Side-chain changes in a nanobody designed against a DUF695 domain-containing protein

The starting design is a 116-residue nanobody modelled with all three binding loops (CDRs) against a DUF695 domain-containing protein from Flavobacteriaceae, mostly on its strands. All structures and effects on binding described here come from computational prediction, not from laboratory measurement.

Target sequence: MEWLTTQTEYEGLPLYLRIPNYKNIWEYKSRYPELISITHEFESTKDNGLPTSGYNKSLMDFDFDVVNIFQGENSGIIFLVETYGGERNYWFYGEDSKAISKLFNELKSKYPDKKIKLDCQNNSDWSFIKDYPVQLYKNQ

Starting binder sequence: QLQLVESGGGLVQAGGSMRLSCAASGSIIFKHTGWHRQAPGKQRELVAAIVYGIPYYDDSVKGRFTISRDNTKNTVYLQMNSLKVEDTAVYYCARRLSVLSTKVYWGQGTQVTVSS

Backbone model:
């Protein structure tokens, strides 16, 4: 899967976005009503909120595992990764909070040294992705 | 039904301290929290914000106020020290899901009164 990367700013600090290039992400809307956030708080951060270069390189395997947390289980999709303010925020839509809670606990067990947090809320109208100020995906 | 609840306001003597809290009544994701204040006859102004992990402070409160969050309780705090009479206002929390989200959830406000 190819990813689009883009850069912008908020309040004078850099905001980096990674966006998976789905052909038609909207086909998943009826299946995945749950908005999911996995937040990773950095251990080594520049003054501008970005991870330091060496620390960021050390995150390669961890980032891969978070991005692929569903691993083809057909229970959710990733649609956005934000890097800002000393954190990396992974955004997903999933079928329910129980499925992701189990996968998240496995992720925590594999990476006990990472400061990570899971948050879920219903968003069945997909308003979060639709109303994002940077157009992430073409409208249907 | 989401409600943001500010607490911790009241009457305090100049030079004193007070801590405000902003909590959500439901399960909802917030990555941006700001504290605003509105004095009588004035426009509402941003006082402090915490955006993911980066705090911001208006110059009028820098060094006196500290914004913080409890990642486990979905709660944001505003610690206000060395309070001045001009800090008297209704303080509102405003929260957004992400740094770029346009929908803002507002609290009802809590009164802070600083007496000389």
């Amino acid at each position: 899967m190819e990813w689009l990367t883009t850069q912008t700013e908020y309040e004078g600090l850099p905001l980096y976005l990674r966006i998976p290039n789905y052909k038609n992400i909207w086909e998943y809307k009826s299946r995945y009503p749950e908005l999911i956030s996995i937040t990773h708080e950095f251990e080594s951060t520049k003054d501008n909120g970005l991870p330091t270069s060496g620390y960021n390189k050390s995150l390669m395997d961890f980032d891969f595992d978070v991005v692929n947390i569903f691993q083809g289980e057909n229970s959710g999709i990733i649609f956005l990764v934000e890097t800002y303010g000393g954190e990396r925020n992974y955004w997903f839509y999933g079928e329910d909070s129980k499925a992701i809670s189990k996968l998240f606990n496995e992720l925590k067990s594999k990476y006990p040294d990472k400061k990570i947090k899971l948050d879920c809320q219903n968003n069945s109208d997909w308003s979060f992705i639709k109303d994002y100020p940077v157009q992430l995906y073409k409208n249907q | 039904q989401l409600q943001l609840v500010e607490s911790g306001g009241g009457l305090v003597q100049a030079g004193g301290s007070m801590r405000l809290s902003c909590a959500a009544s439901g399960s909802i994701i917030f990555k941006h929290t700001g504290w605003h204040r509105q004095a009588p006859g004035k426009q509402r102004e941003l006082v402090a914000a915490i955006v993911y992990g980066i705090p911001y402070y208006d110059d009028s409160v820098k060094g006196r106020f500290t914004i913080s969050r409890d990642n486990t309780k979905n709660t944001v705090y505003l610690q206000m020290n060395s309070l001045k009479v001009e800090d008297t206002a209704v303080y509102y929390c405003a929260r957004r899901l992400s740094v770029l989200s346009t929908k803002v959830y507002w609290g009802q406000g809590t009164q802070v009164t600083v007496s000389s």

Numbering is sequential along each chain and follows no antibody scheme. In CDR1, binder Ile29 nestles among target residues including Leu35 and Trp91. CDR2 lies against target Glu82, Tyr84, Gly85 and Glu87, while CDR3 reaches target Tyr10, Leu15, Phe128, Tyr132 and Pro133. Each round modifies the running best, initially this design.

Round 1 makes K31I, Y52L and I54H. Binder Lys31 hydrogen-bonds to target Ser37 and Thr39, binder Tyr52 to target Glu82, and binder Ile54 touches target Leu13 and Gly85. Predicted binding after these changes is weaker. No reliable pose emerges, so the loss of hydrogen-bonding groups is only a possible cause.

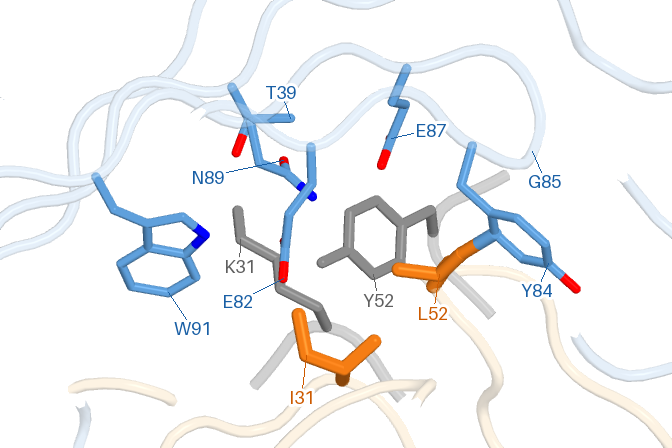
Y52L and K31I near target Thr39, Glu82 and Trp91, with old side chains gray, new ones orange and target residues blue. Dashes in these pictures mark polar contacts in a single prediction; only those that persist from model to model count as bonds in the text.

Round 2 makes H32M and R96L, replacing two binder residues that hydrogen-bond to target Tyr10. The pair is predicted to disfavor binding. The variant cannot be placed with confidence, though neither new side chain is suited to keeping those bonds.

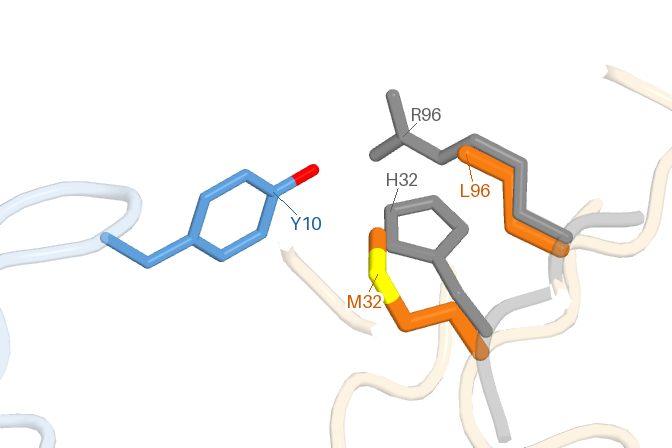
H32M and R96L beside target Tyr10.

Round 3 makes I29L and S98I. Binder Ile29 contacts target Leu35, Ser37, Trp91 and Asp119 through Gln121, and binder Ser98 touches target Phe128. With these changes, the binder likely ranks below the running best. Its position is uncertain, and neither change can be singled out.

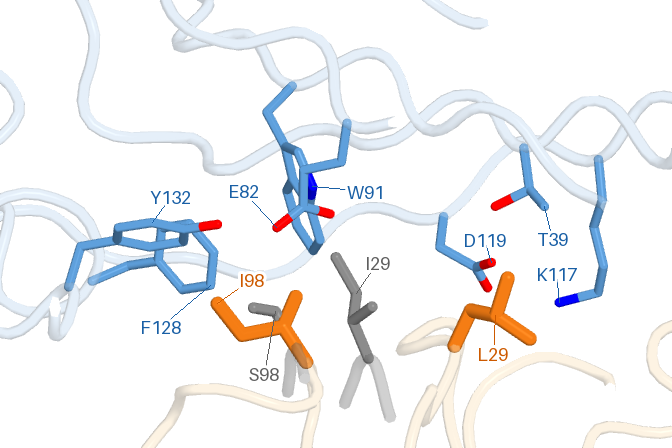
I29L and S98I with target Trp91, Asp119 and Phe128.

Round 4 makes H32Y and L100I. Binder His32 bonds to target Tyr10, and binder Leu100 rests on target Leu15, Tyr132 and Pro133. Following these changes, the complex is predicted to be less stable. There are no dependable contacts to explain why.

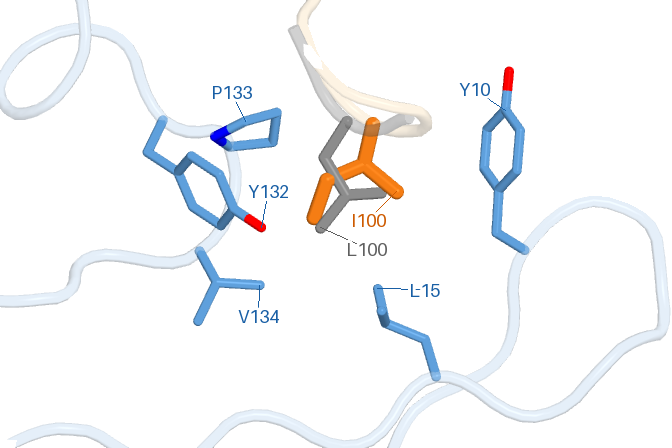
L100I among target Leu15, Tyr132 and Pro133.

Round 5 makes R96M, S98I and S101L. Binder Arg96 bonds to target Tyr10, while binder Ser98 touches target Phe128 and binder Ser101 grazes it. Binding afterward is expected to be weaker. The pose is unresolved, but simply making CDR3 more hydrophobic does not appear to help.

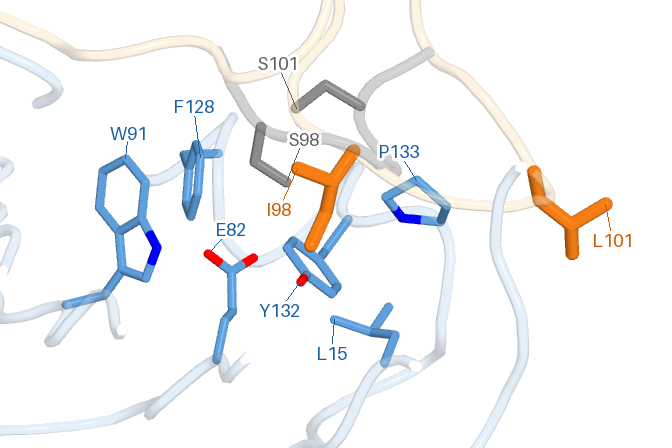
S98I and S101L near target Glu82, Phe128 and Tyr132.

Round 6 makes H32I, G53S and V99P. Binder His32 bonds to target Tyr10, binder Gly53 pairs its backbone with target Gly85, and binder Val99 touches target Tyr10 and Leu15. Together the changes strongly favor predicted binding, and all are carried forward. Binder Ile32 and Pro99 both lie against target Tyr10. Binder Ser53 keeps the backbone bond and adds a hydrogen bond to target Glu87, while binder Tyr52 gains one to target Asn89. These bonds and a proline-stiffened CDR3 may all contribute.

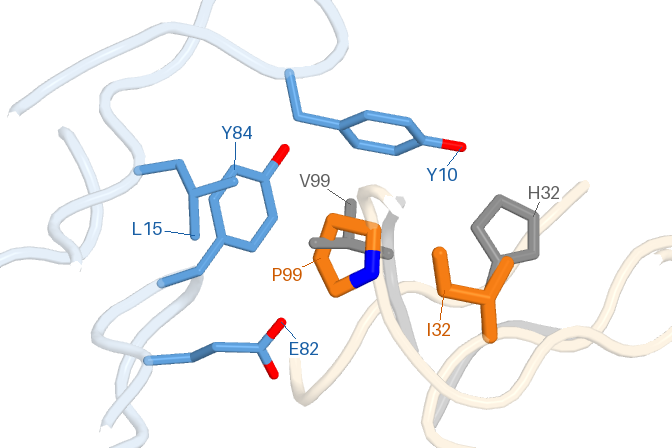
V99P and H32I with target Tyr10, Leu15 and Tyr84.

Round 7 makes R96Y and L100I. Binder Arg96 bonds to and leans on target Tyr10, and binder Leu100 contacts target Leu15, Tyr132 and Pro133. The variant likely ranks far below the running best as a binder. It has no trustworthy pose. L100I also featured in round 4, hinting that leucine's shape matters, though it never changes alone.

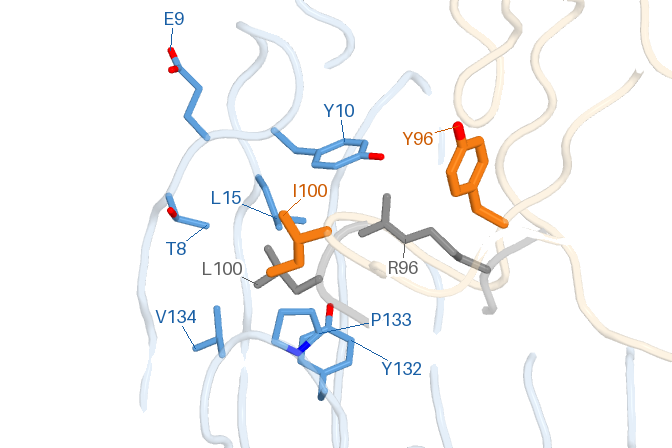
L100I and R96Y near target Tyr10, Leu15 and Tyr132.

Round 8 makes K31N and I32Y. Binder Lys31 hydrogen-bonds to target Ser37 and Thr39 and forms a salt bridge with target Asp119, while binder Ile32 touches target Tyr10. The resulting complex is computed to be about equally stable, and the running best stays. Binder Asn31 only skims the surface, while binder Tyr32 keeps the contact with target Tyr10. Either the lysine's bonds are dispensable here or the tyrosine offsets their loss.

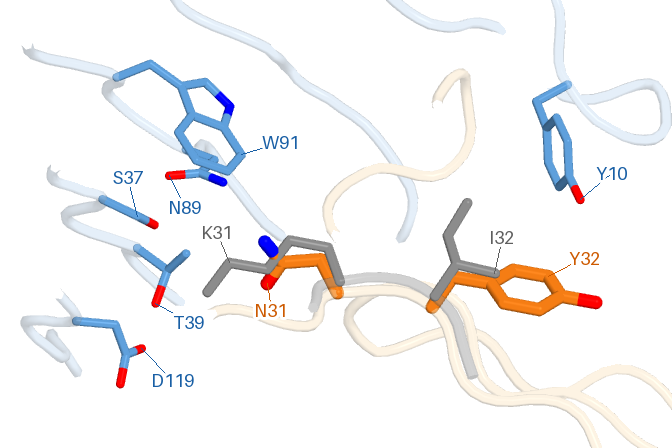
K31N and I32Y with target Tyr10, Ser37, Thr39 and Asp119.

Round 9 makes Y52W and S98N. Binder Tyr52 and Ser98 both hydrogen-bond to target Glu82, and the tyrosine also bonds to target Asn89. Predicted binding after these changes is much weaker. No pose is reliable, but tryptophan lacks the hydroxyl, and both larger side chains may crowd this polar site.

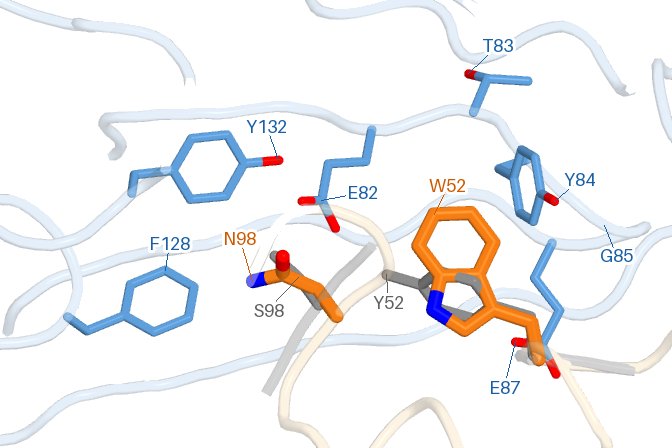
Y52W and S98N near target Glu82, Tyr84 and Phe128.

Round 10 makes S27Y and S98M. Binder Ser27 bonds to the backbone of target Cys120, and binder Ser98 to target Glu82. The pair strongly disfavors modelled binding. Binder Tyr27 now touches target Gln121, and binder Met98 touches target Phe128 and Tyr132. This packing apparently cannot repay the loss of both serine bonds and of the bond from binder Tyr52 to target Asn89.

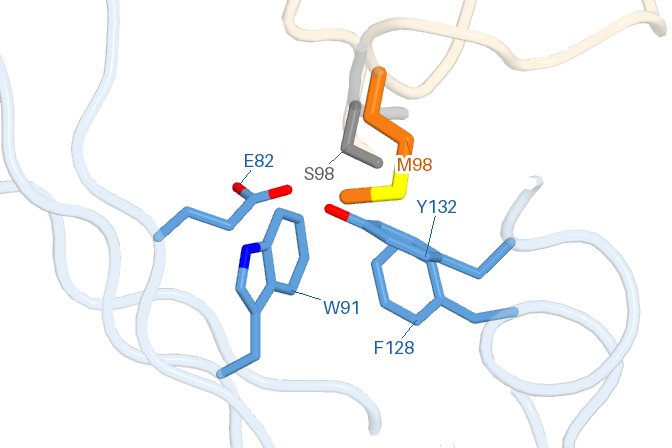
S98M among target Glu82, Trp91, Phe128 and Tyr132.

Round 11 makes S27G and L97V. Binder Ser27 bonds to target Cys120, and binder Leu97 rests on target Phe128. With these changes, the binder likely ranks far below the running best. Binder Val97 contacts target Trp91 and Phe128, but glycine cannot supply the serine's bond. Binder Ile29 also loses target Leu35, and binder Tyr52 its bond to target Asn89, suggesting a wider loosening.

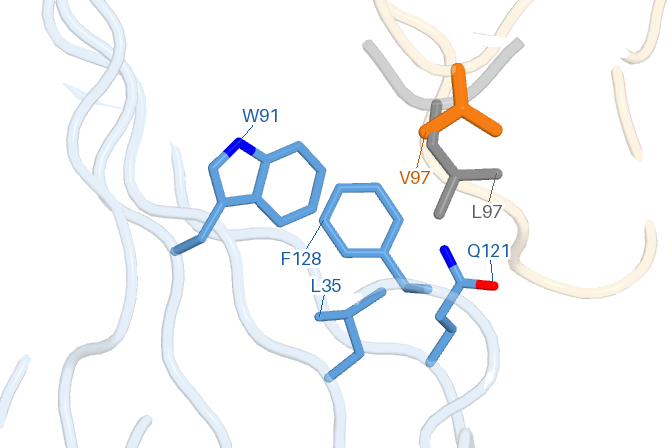
L97V near target Leu35, Trp91 and Phe128.

Round 12 makes I32Y and R96K. Binder Ile32 and Arg96 both touch target Tyr10, the arginine also through a hydrogen bond. Following these changes, the complex is predicted to be more stable, and both are kept. Binder Tyr32 lies against target Tyr10, which binder Lys96 hardly reaches, and binder Asn71 regains contact with target Lys117. Aromatic packing may help, but the contacts do not clearly explain the gain.

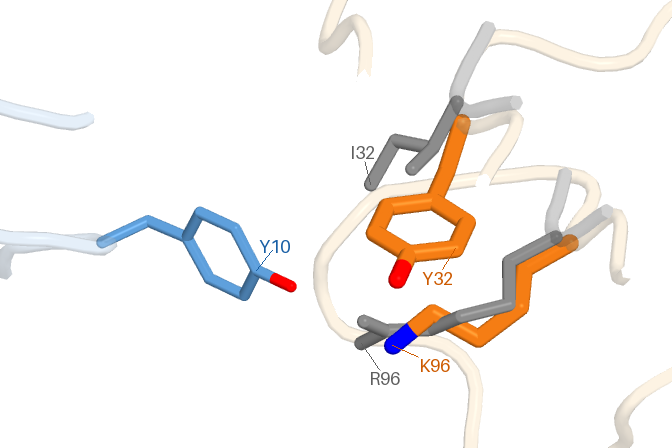
I32Y and R96K beside target Tyr10.

Round 13 makes S53D and S98G. Binder Ser53 and Ser98 hydrogen-bond to target Glu87 and Glu82, respectively. Binding afterward is expected to be much weaker. The placement is uncertain, but aspartate could repel target Glu87, and glycine removes a hydroxyl while adding flexibility.

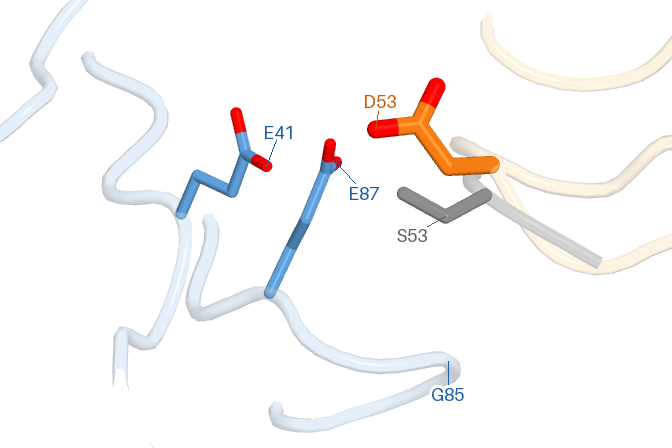
S53D near target Glu41, Gly85 and Glu87.

Round 14 makes Y52K, I54H and S101K. Binder Tyr52 bonds to target Glu82 and Asn89, binder Ile54 touches target Leu13 and Gly85, and binder Ser101 grazes target Phe128. The set is predicted to strongly disfavor binding. No convincing pose results, and losing the tyrosine's ring and hydroxyl is one plausible cause.

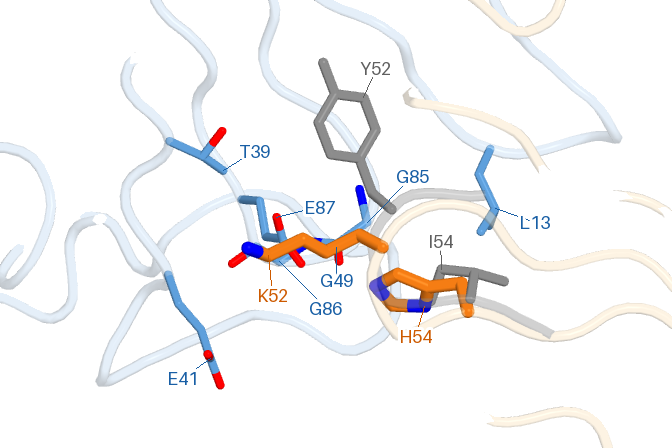
Y52K and I54H, laid onto the earlier design's pose, near target Leu13, Gly85 and Glu87.

Round 15 makes I54A and S101V. Binder Ile54 touches target Leu13 and Gly85, while binder Ser101 scarcely meets target Phe128. With these changes, the binder likely ranks above the running best, which it replaces. Binder Ala54 forms a backbone hydrogen bond with target Gly85, binder Val101 contacts target Phe128, Asp131 and Tyr132, and binder Lys96 bonds to target Tyr10. Valine may suit the aromatic patch, and alanine may let the backbones approach, outweighing contacts lost by binder Tyr56.

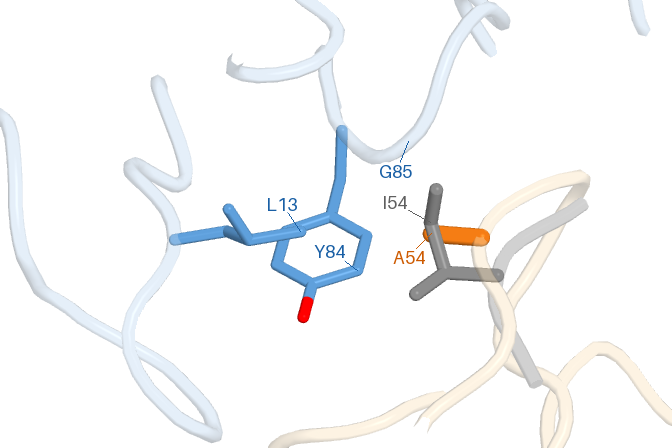
I54A beside target Leu13, Tyr84 and Gly85.

Round 16 makes S27R, K31L and V51I. Binder Ser27 bonds to target Cys120, binder Lys31 engages target Thr39 and Asp119, and binder Val51 touches target Tyr84. The resulting complex is computed to be less stable. Binder Leu31 meets target Asn89 and Trp91, and binder Ile51 extends to target Tyr10 and Glu11, but binder Arg27 makes little contact. Lost polar bonds and reduced packing by binder Ile29 may outweigh the additions.

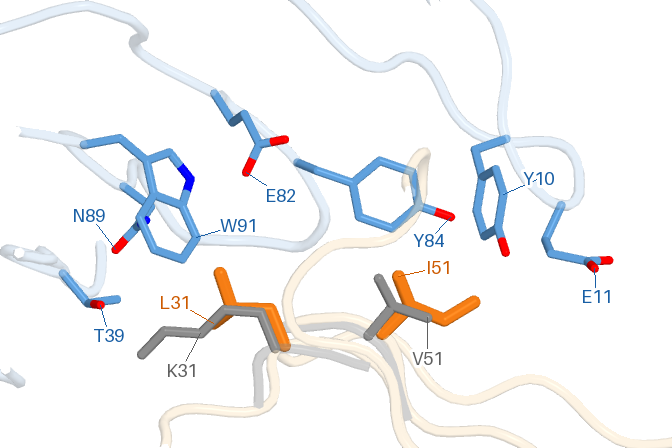
K31L and V51I with target Tyr10, Tyr84, Asn89 and Trp91.

Round 17 makes Y52D and L100V. Binder Tyr52 bonds to target Glu82 and Asn89, and binder Leu100 contacts target Leu15, Tyr132 and Pro133. Predicted binding after these changes is much weaker. Binder Asp52 forms a salt bridge with target Lys117 but sits near target Glu87 and Asp119, which probably repel it. Binder Val100 shifts toward target Tyr10 and Tyr84, and binder Ser27 and Ile29 lose contacts.

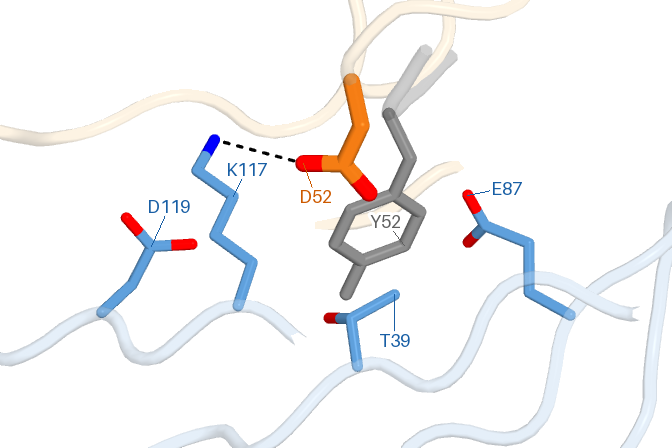
Y52D near target Glu87, Lys117 and Asp119, with the old binder laid onto the new pose.

Round 18 makes P99V and V101H. Binder Pro99 rests on target Tyr10, and binder Val101 on target Phe128, Asp131 and Tyr132. The pair strongly disfavors modelled binding. Both replacements keep those partners, and binder His101 adds a bond to the backbone of target Phe128. However, binder Thr102 and Lys103 lose their hydrogen bonds to target Asp131, suggesting an altered CDR3 shape.

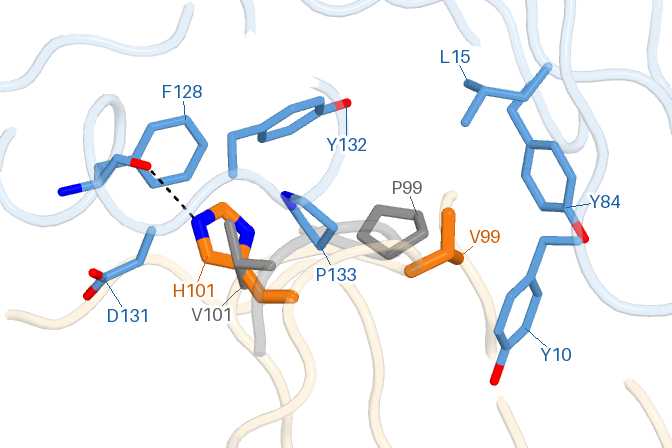
V101H and P99V with target Tyr10, Phe128, Asp131 and Tyr132.

The overall best is the round 15 design, which carries H32Y, G53S, I54A, R96K, V99P and S101V. It is predicted to bind far better than the start, with a confidently modelled interface.

Final binder sequence: QLQLVESGGGLVQAGGSMRLSCAASGSIIFKYTGWHRQAPGKQRELVAAIVYSAPYYDDSVKGRFTISRDNTKNTVYLQMNSLKVEDTAVYYCARKLSPLVTKVYWGQGTQVTVSS

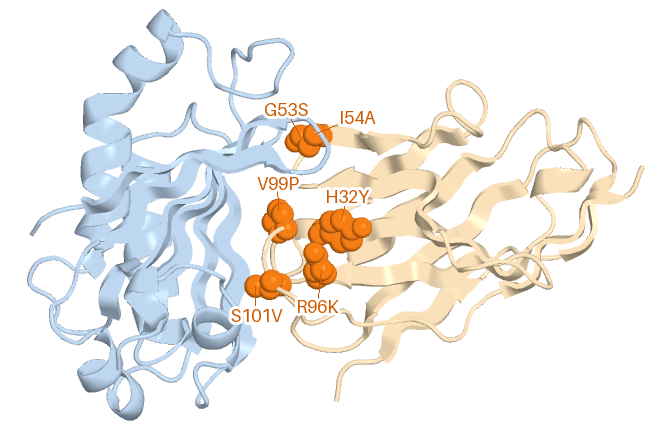
The final complex, with the target pale blue, the binder pale orange and side chains that differ from the start as orange spheres.

Because changes always come in groups, preferences at single positions remain inferences. In CDR1, the predictions favor serine at 27 to bond with the backbone of target Cys120, isoleucine at 29 against target Leu35 and Trp91, and tyrosine at 32 on target Tyr10, at least alongside lysine at 96. Binder Lys31 appears more negotiable. In CDR2, they favor tyrosine at 52 and serine at 53, offering hydroxyls to target Glu82, Asn89 and Glu87, with a small residue at 54 beside target Gly85. In CDR3, they favor serine at 98 for target Glu82, proline at 99 on target Tyr10, and leucines at 97 and 100 with valine at 101 over the patch around target Phe128 and Tyr132. They disfavor designs that put acidic residues at 52 or 53, replace binder Tyr52 or Leu100, or trade the hydrogen bonds of binder Ser27 and Ser98 for bulk.